# Mutational analysis of a minibinder against an archaeal KH domain protein

The target was a KH domain-containing protein from a Candidatus Aenigmatarchaeota archaeon, possibly a single domain of it. Its binding site comprised an N-terminal strand and the helical surface that follows.

Target sequence: MRVFDKGMLHLISIFELVTGVAPMDCIDEPEKTYFVVDKKKMGAVLANKGKKIKTLENHIRKRVVIFSYQESVEEFLKEAISDTIKLKEAEDKSLKIFVSAHDSKKVKGDGDAIKSFLGRLYNVEDVVFRR

Starting design, a 68-residue minibinder: EVIAYLLDDDTYQIDYRDLDHPRPEDRYRRFYIYFRDGRYQWYDENRGRYSPVRKTLAEAIQEILPLI

This is the structural model for those sequences.
């Protein structure tokens, strides 16, 4: 069950007005707003070299990051981070996500949102990024 | 204040609470946004009224936001 406040409902409506696509989920942070979109609709959102995303950023006055919803956690993470990630379930049942040095900066910036979407959309908790 | 839930059947439930509202009947409001056959229709539970059918989720949200 996903929960939204009034501001998040407003952001969802703006996203659809600009892109023509209703997002599946949204997380609003001070410097960025994150959206998750069905993989089948990503082409419509990213059309015209991301012009719609730039328009959306102007309306929201923040950076916008869009993740593609996938059929599995691994596919979601590969699309959100990199094809080079590796997953391992530890003995303590945490999901460990191994990222390269190249991708460490992206994880530093977006990692908290990625963890939150794993919980909200895939019911995966106890997520840890490793180098 | 406003809390919205996306339920398992893709229905939005939007709950509004304003204990300071002058009218008691407006201190608690509840709306639903139903998704059926690719279209949206919202319902004002307090007034027992359905919206016309809307093409987009944004239209439904934008009509409800001024009421909360």
């Amino acid at each position: 069950m996903r929960v939204f406040d009034k501001g998040m409902l407003h952001l969802i409506s703006i996203f659809e007005l600009v892109t023509g696509v209703a997002p599946m989920d949204c997380i609003d942070e001070p410097e960025k707003t994150y959206f998750v979109v069905d993989k089948k609709k990503m082409g419509a959102v990213l059309a015209n070299k991301g012009k719609k995303i730039k328009t959306l950023e102007n309306h929201i006055r923040k950076r916008v990051v869009i993740f593609s919803y996938q059929e599995s956690v691994e596919e979601f993470l590969k699309e959100a981070i990199s094809d080079t990630i590796k997953l391992k379930e530890a003995e303590d049942k945490s999901l460990k996500i191994f990222v390269s040095a190249h991708d460490s900066k992206k994880v530093k910036g977006d990692g908290d949102a990625i963890k939150s979407f794993l919980g909200r959309l895939y019911n995966v908790e106890d997520v840890v990024f490793r180098r | 204040e406003v809390i919205a839930y996306l339920l398992d059947d893709d229905t939005y439930q939007i709950d509004y609470r304003d204990l300071d509202h002058p009218r008691p009947e407006d201190r608690y409001r509840r709306f639903y946004i139903y998704f059926r056959d690719g279209r949206y229709q919202w319902y004002d539970e307090n007034r027992g009224r359905y919206s016309p059918v809307r093409k987009t989720l944004a239209e439904a949200i934008q009509e409800i936001l001024p009421l909360i």

The binder's first strand paired with target R2 and F4, while its helix lay against target K6, L9, H10, S13, E16 and L17. Each candidate was made from the best design so far, called the working design, and compared with it. The structures and binding effects, however plausible, were computed and not measured.

## 1. L6M + A58I

On the binder's first strand, L6 packed against target R2 and shared a backbone hydrogen bond with it. Helical A58 touched target S13, E16 and L17, its backbone bonding to E16. Given L6M + A58I, the model expected greatly diminished binding. No reliable complex emerged. Isoleucine may have been too bulky for the alanine's place, although the methionine could also have contributed.

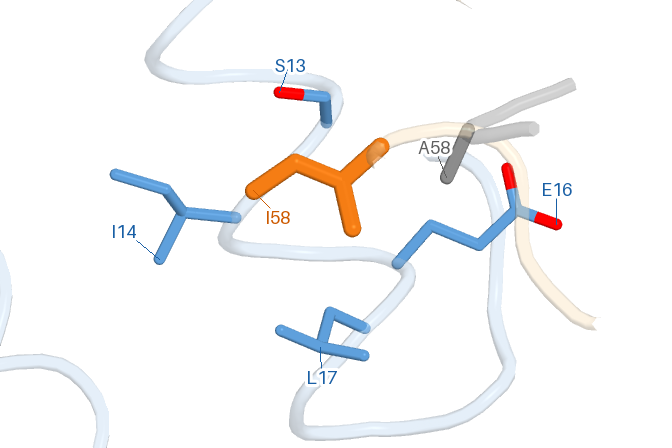
A58I near target S13, I14, E16 and L17, with the old side chain gray, the new one orange and target residues blue. Dashes in these pictures mark polar contacts in a single prediction; a bond that most other predictions lack is treated as absent in the text.

## 2. L57K

L57, in the binder's helix, made a backbone hydrogen bond to target E16. Variant L57K showed a predicted loss in affinity. The lysine only grazed E16, despite their opposite charges, while binder L6 and Q62 gained contact with target F4 and L17, respectively. Leucine probably seated this part of the helix better.

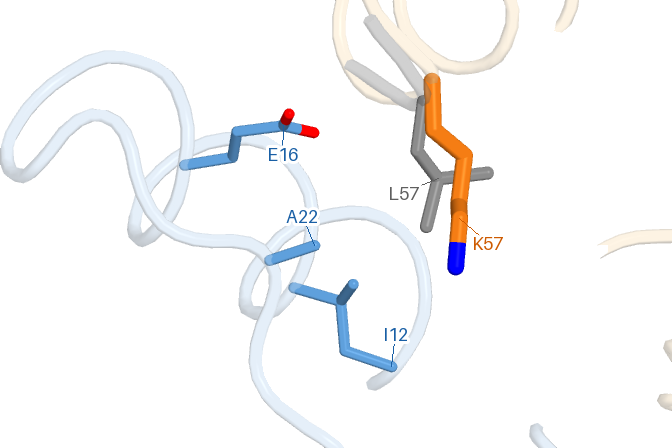
L57K beside target I12, E16 and A22.

## 3. Y5K + I61F

Binder Y5, on the first strand, rested on target M1 and V3, and helical I61 on target L9 and S13. Introducing Y5K + I61F brought a steep decline in predicted binding, with no dependable placement of the binder. An aromatic ring may have crowded the gap between the helices, but this candidate could not separate the two mutations.

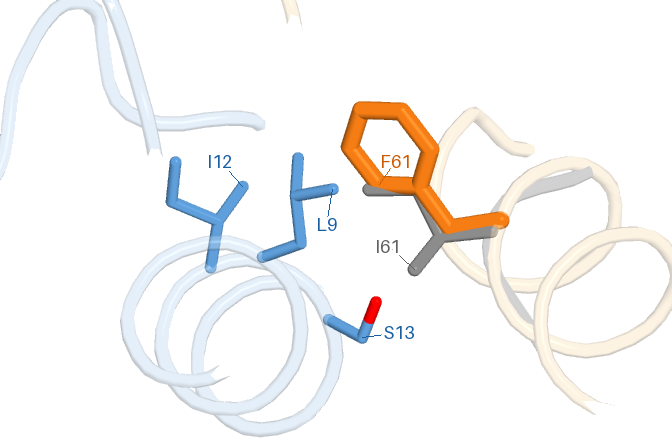
I61F with target L9, I12 and S13.

## 4. L6Q

This mutation placed a polar amide where binder L6 had packed on target R2. Given L6Q, the model expected weaker binding. Glutamine kept the backbone pairing and added a hydrogen bond to R2, but no longer packed against it. Binder Y12, Q62 and L65 also lost their packing on target L9, S13 and H10, respectively, which apparently outweighed the new bond.

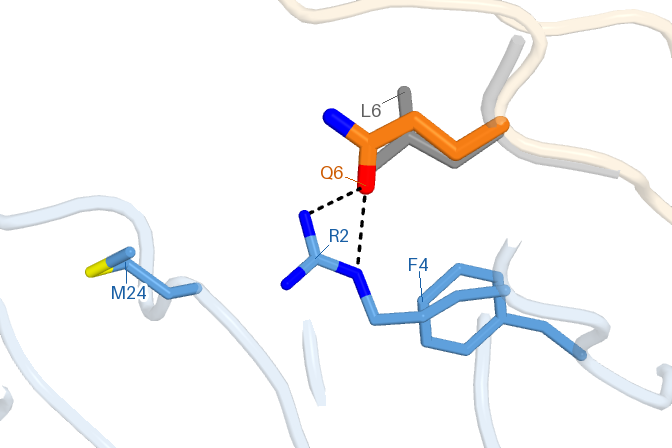
L6Q among target R2, F4 and M24.

## 5. L57V + L65I

Both mutations lay in the binder's helix, where L57 bonded to target E16 and L65 packed on target K6 and H10. Variant L57V + L65I suffered a large predicted loss in affinity. Valine preserved the backbone bond, but isoleucine reached only H10, and binder I68 lost its backbone bond to K6. Binder L6 and L7 gained packing on target F4 and M1, respectively. Both new residues are β-branched and suit helices less well than leucine, so either could have been responsible.

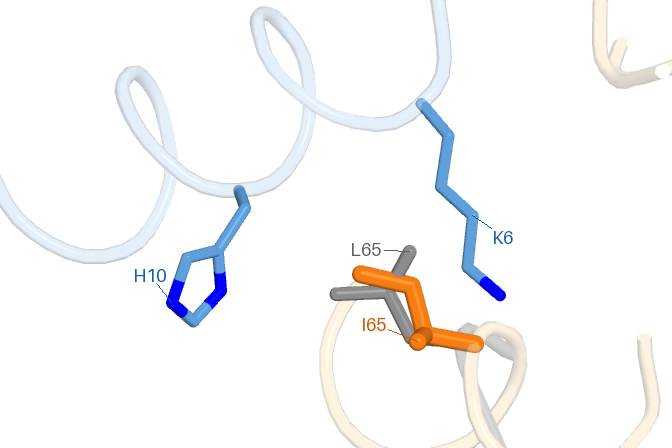
L65I next to target K6 and H10.

## 6. Y5F + L6V

In the paired strand, binder Y5 touched target M1 and V3, and L6 engaged target R2. Introducing Y5F + L6V lowered predicted binding. Both residues retained those contacts, and valine added target F4. However, binder Y12 lost target F4 and L9, and binder I61 lost target S13, suggesting that the pair had loosened neighboring packing.

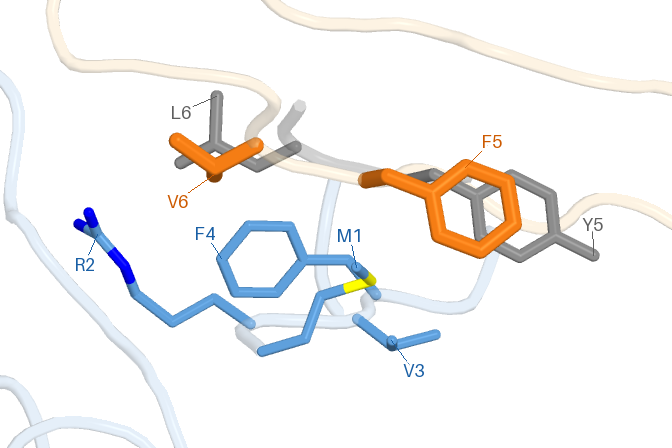
L6V and Y5F along target M1, R2, V3 and F4.

## 7. L7Y

L7, on the binder's first strand, only brushed target M1. Given L7Y, the model expected essentially unaltered binding. The tyrosine packed on M1 and binder L6 reached target F4, but extra contact at this edge seemed to matter little. The starting sequence remained the working design.

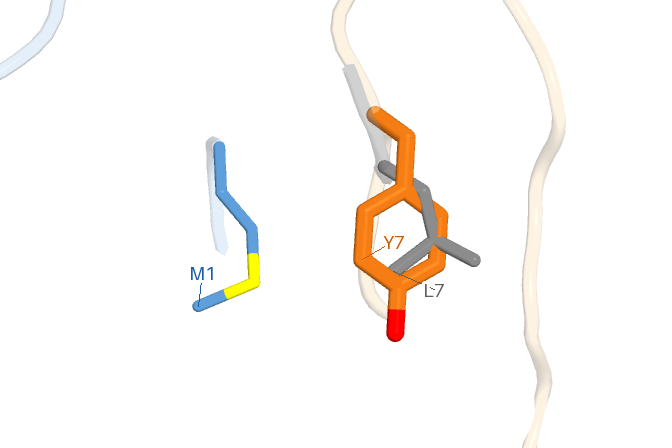
L7Y beside target M1.

## 8. T56L

T56, in the loop preceding the binder's helix, lay against target E16. Variant T56L showed a predicted gain in affinity and became the working design. Leucine also packed on E16, and its larger nonpolar side chain may have covered the glutamate's hydrocarbon stem better. Elsewhere, binder D9 formed a salt bridge with target R2, while binder Q62 lost its packing on target S13 and I68 its bond to target K6.

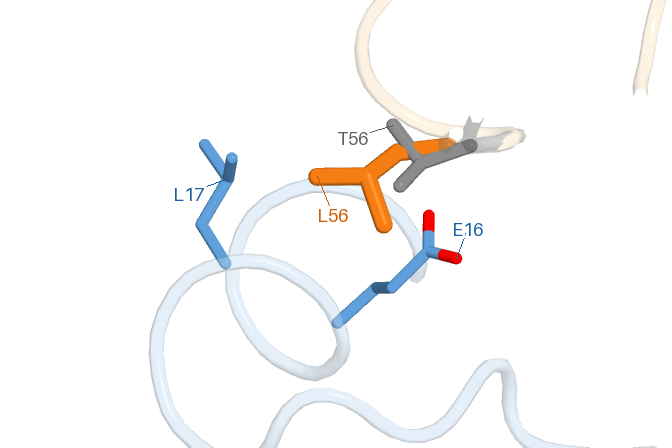
T56L with target E16 and L17.

## 9. L6Q + E59Q

Binder L6 still paired with and packed on target R2, whereas helical E59 had no persistent target contact. Introducing L6Q + E59Q produced no real shift in predicted binding, and the pair was not retained. Q6 kept both interactions and added a hydrogen bond to R2, while Q59 stayed clear of the target. Any benefit may have been offset by losing the salt bridge from binder D9, along with the packing of binder I14 on target L9 and binder L65 on target K6.

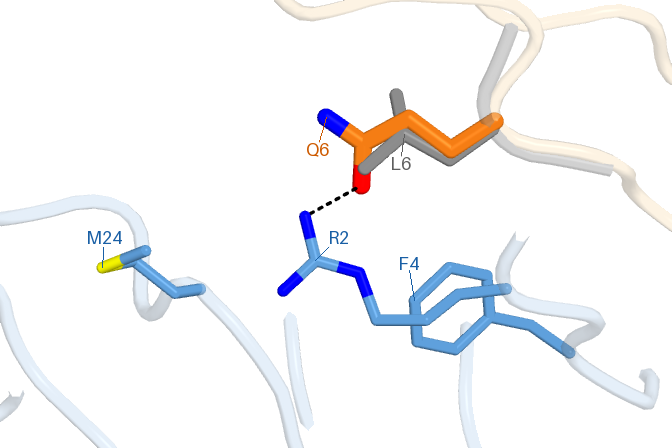
L6Q close to target R2, F4 and M24.

## 10. Y12L

Y12, on the binder's second strand, packed against target F4 in the working design. Given Y12L, the model expected improved binding, and the mutation was carried forward. Leucine touched the same residue, so the contacts did not explain the gain. A smaller, wholly nonpolar side chain may simply have fitted the phenyl ring better.

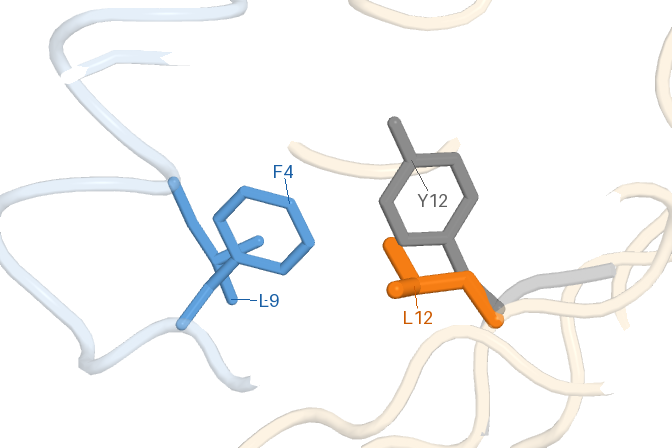
L12 replacing Y12 near target F4 and L9.

## 11. Y5H + L56E

Binder Y5 lay on target M1 and V3, and the loop residue L56 on target E16. Variant Y5H + L56E showed a severe predicted loss in affinity. Histidine preserved the tyrosine's contacts, while the new glutamate packed on E16 and brought like charges together. Repulsion was the likeliest cause, though neither mutation was tested alone.

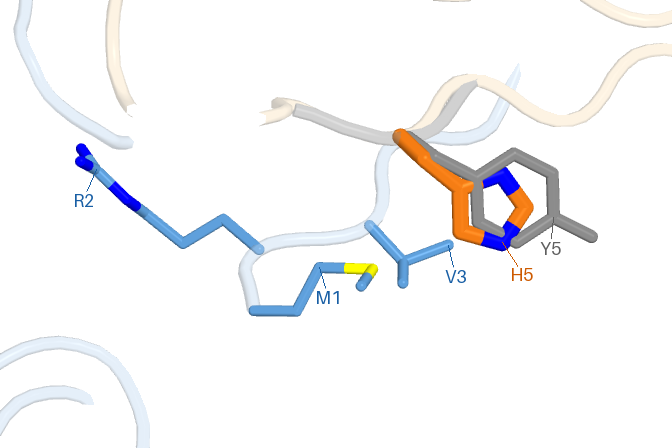
Y5H alongside target M1, R2 and V3.

## 12. V2T + A4F

On the binder's first strand, V2 touched target K6, while A4 paired with the backbone of target F4 and packed on it and target L9. Introducing V2T + A4F sharply reduced predicted binding. Threonine made no lasting contact, and the new phenylalanine merely skimmed target V3 and F4, without the backbone bond. Binder L12 also lost target F4, and binder D9 its salt bridge. The large ring probably pushed the strands apart, although the threonine may have shared the blame.

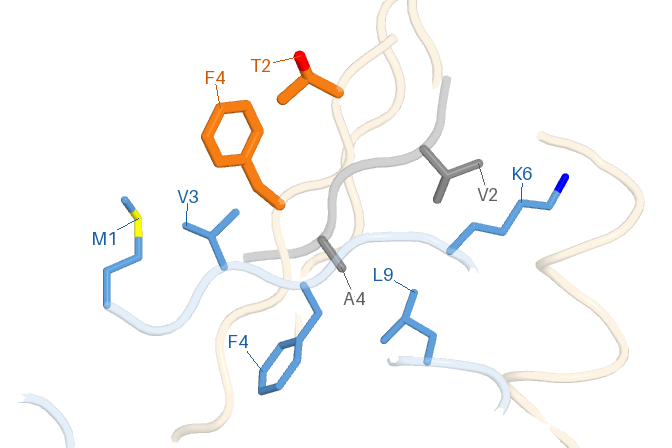
A4F and V2T facing target M1, V3, F4, K6 and L9.

## 13. L57P

In the working design, binder L57 bonded through its backbone to target E16 and also packed on target A22. Given L57P, the model expected greatly diminished binding and found no credible docked arrangement. Proline lacks an amide hydrogen, so it probably removed the bond to E16 as well as leucine's reach toward A22.

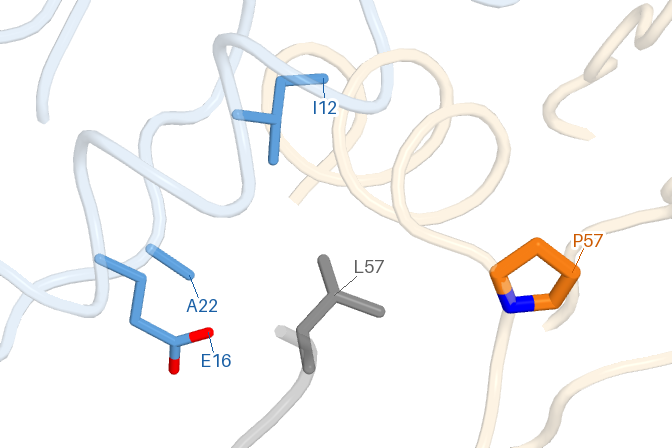
L57P laid onto the earlier design's pose, with target I12, E16 and A22.

## 14. L6Q + Q62L

Binder L6 engaged target R2 as before, while helical Q62 now made only glancing contact with target S13 and L17. Variant L6Q + Q62L showed a predicted gain in affinity and became the working design. Q6 maintained the pairing and packing with R2, and L62 packed on S13, although binder D9 lost its salt bridge. Earlier candidates carrying L6Q had not improved, which pointed toward tighter helix packing by leucine, but Q62L was never isolated.

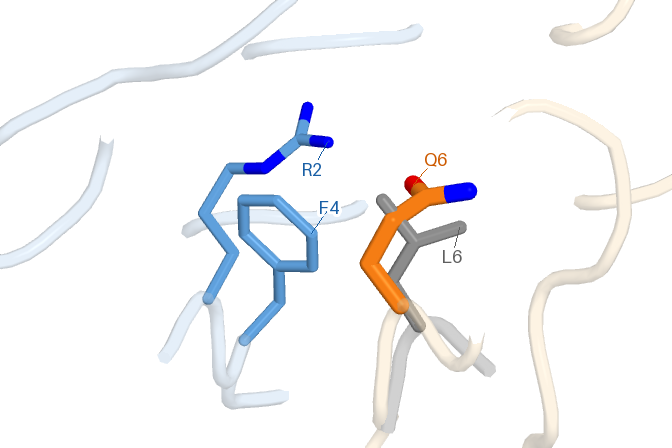
L6Q against target R2 and F4.

## 15. Y5K

Binder Y5 now packed only on target V3. Introducing Y5K left predicted binding about the same, and tyrosine was kept. Lysine packed on target M1 instead, apparently an even trade. This tolerance suggested that I61F had been the more damaging mutation in candidate 3, although the background had since changed.

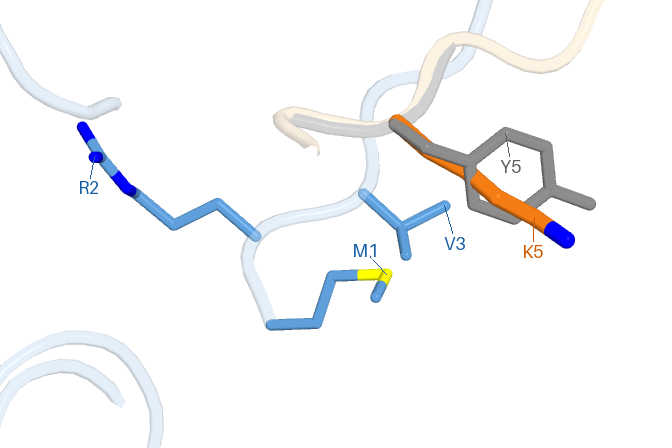
Y5K near target M1, R2 and V3.

## 16. R17I

R17, on the binder's second strand, had no stable contact with the target. Given R17I, the model expected little change in binding. Isoleucine likewise stayed outside the interface, which probably explained the result, and it was not retained.

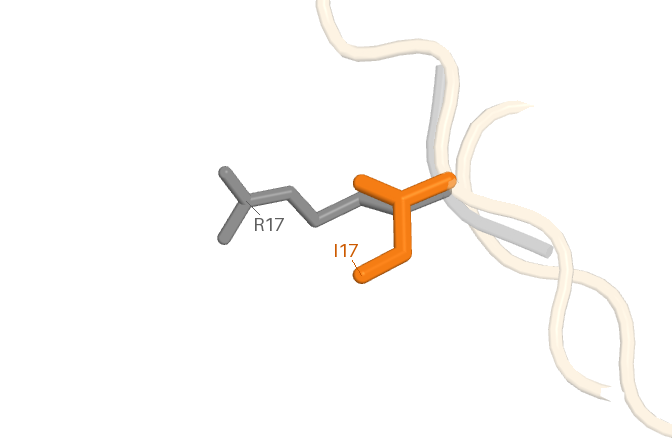
R17I, with no target residue close enough to be drawn.

## The final design and the target's preferences

The best design overall was candidate 14, carrying L6Q + Y12L + T56L + Q62L. Its interface was modelled with confidence, and its predicted binding was far better than at the start.

Final sequence: EVIAYQLDDDTLQIDYRDLDHPRPEDRYRRFYIYFRDGRYQWYDENRGRYSPVRKLLAEAILEILPLI

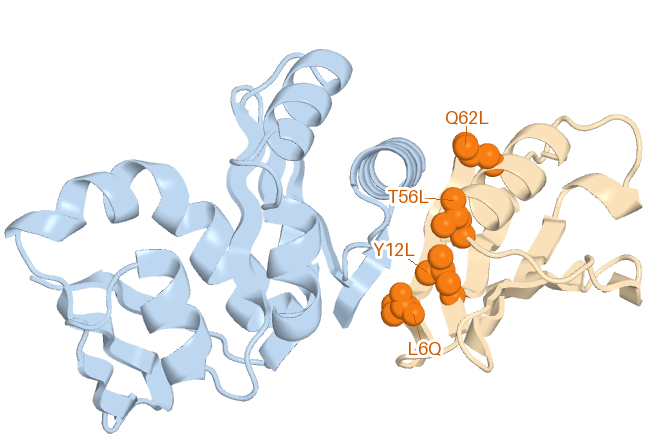
The final complex, with the target pale blue, the binder pale orange and side chains that differ from the start as orange spheres.

Along the target's strand, the predictions favored backbone pairing from binder positions 4 and 6 to target F4 and R2, with a small alanine at 4 and leucine at 12 against target F4. Binder V2 and I14 supplied nonpolar packing on target K6 and L9, respectively. Position 6 accepted leucine or, depending on context, glutamine. Position 5 tolerated lysine, and mutations at 7 and 17 made little difference.

Along the target's helix, the predictions favored aliphatic side chains: leucine at binder position 56 against target E16, and at 57, where the backbone bonded to E16 and the side chain met target A22. Binder A58, I61, L62 and L65 completed the surface over target L9, H10, S13, E16 and L17. The predictions argued against lysine or proline at 57. On the weaker evidence of paired mutations, they also disfavored an acidic residue at 56, β-branching at 57 or 65, and added bulk at 4, 58 or 61.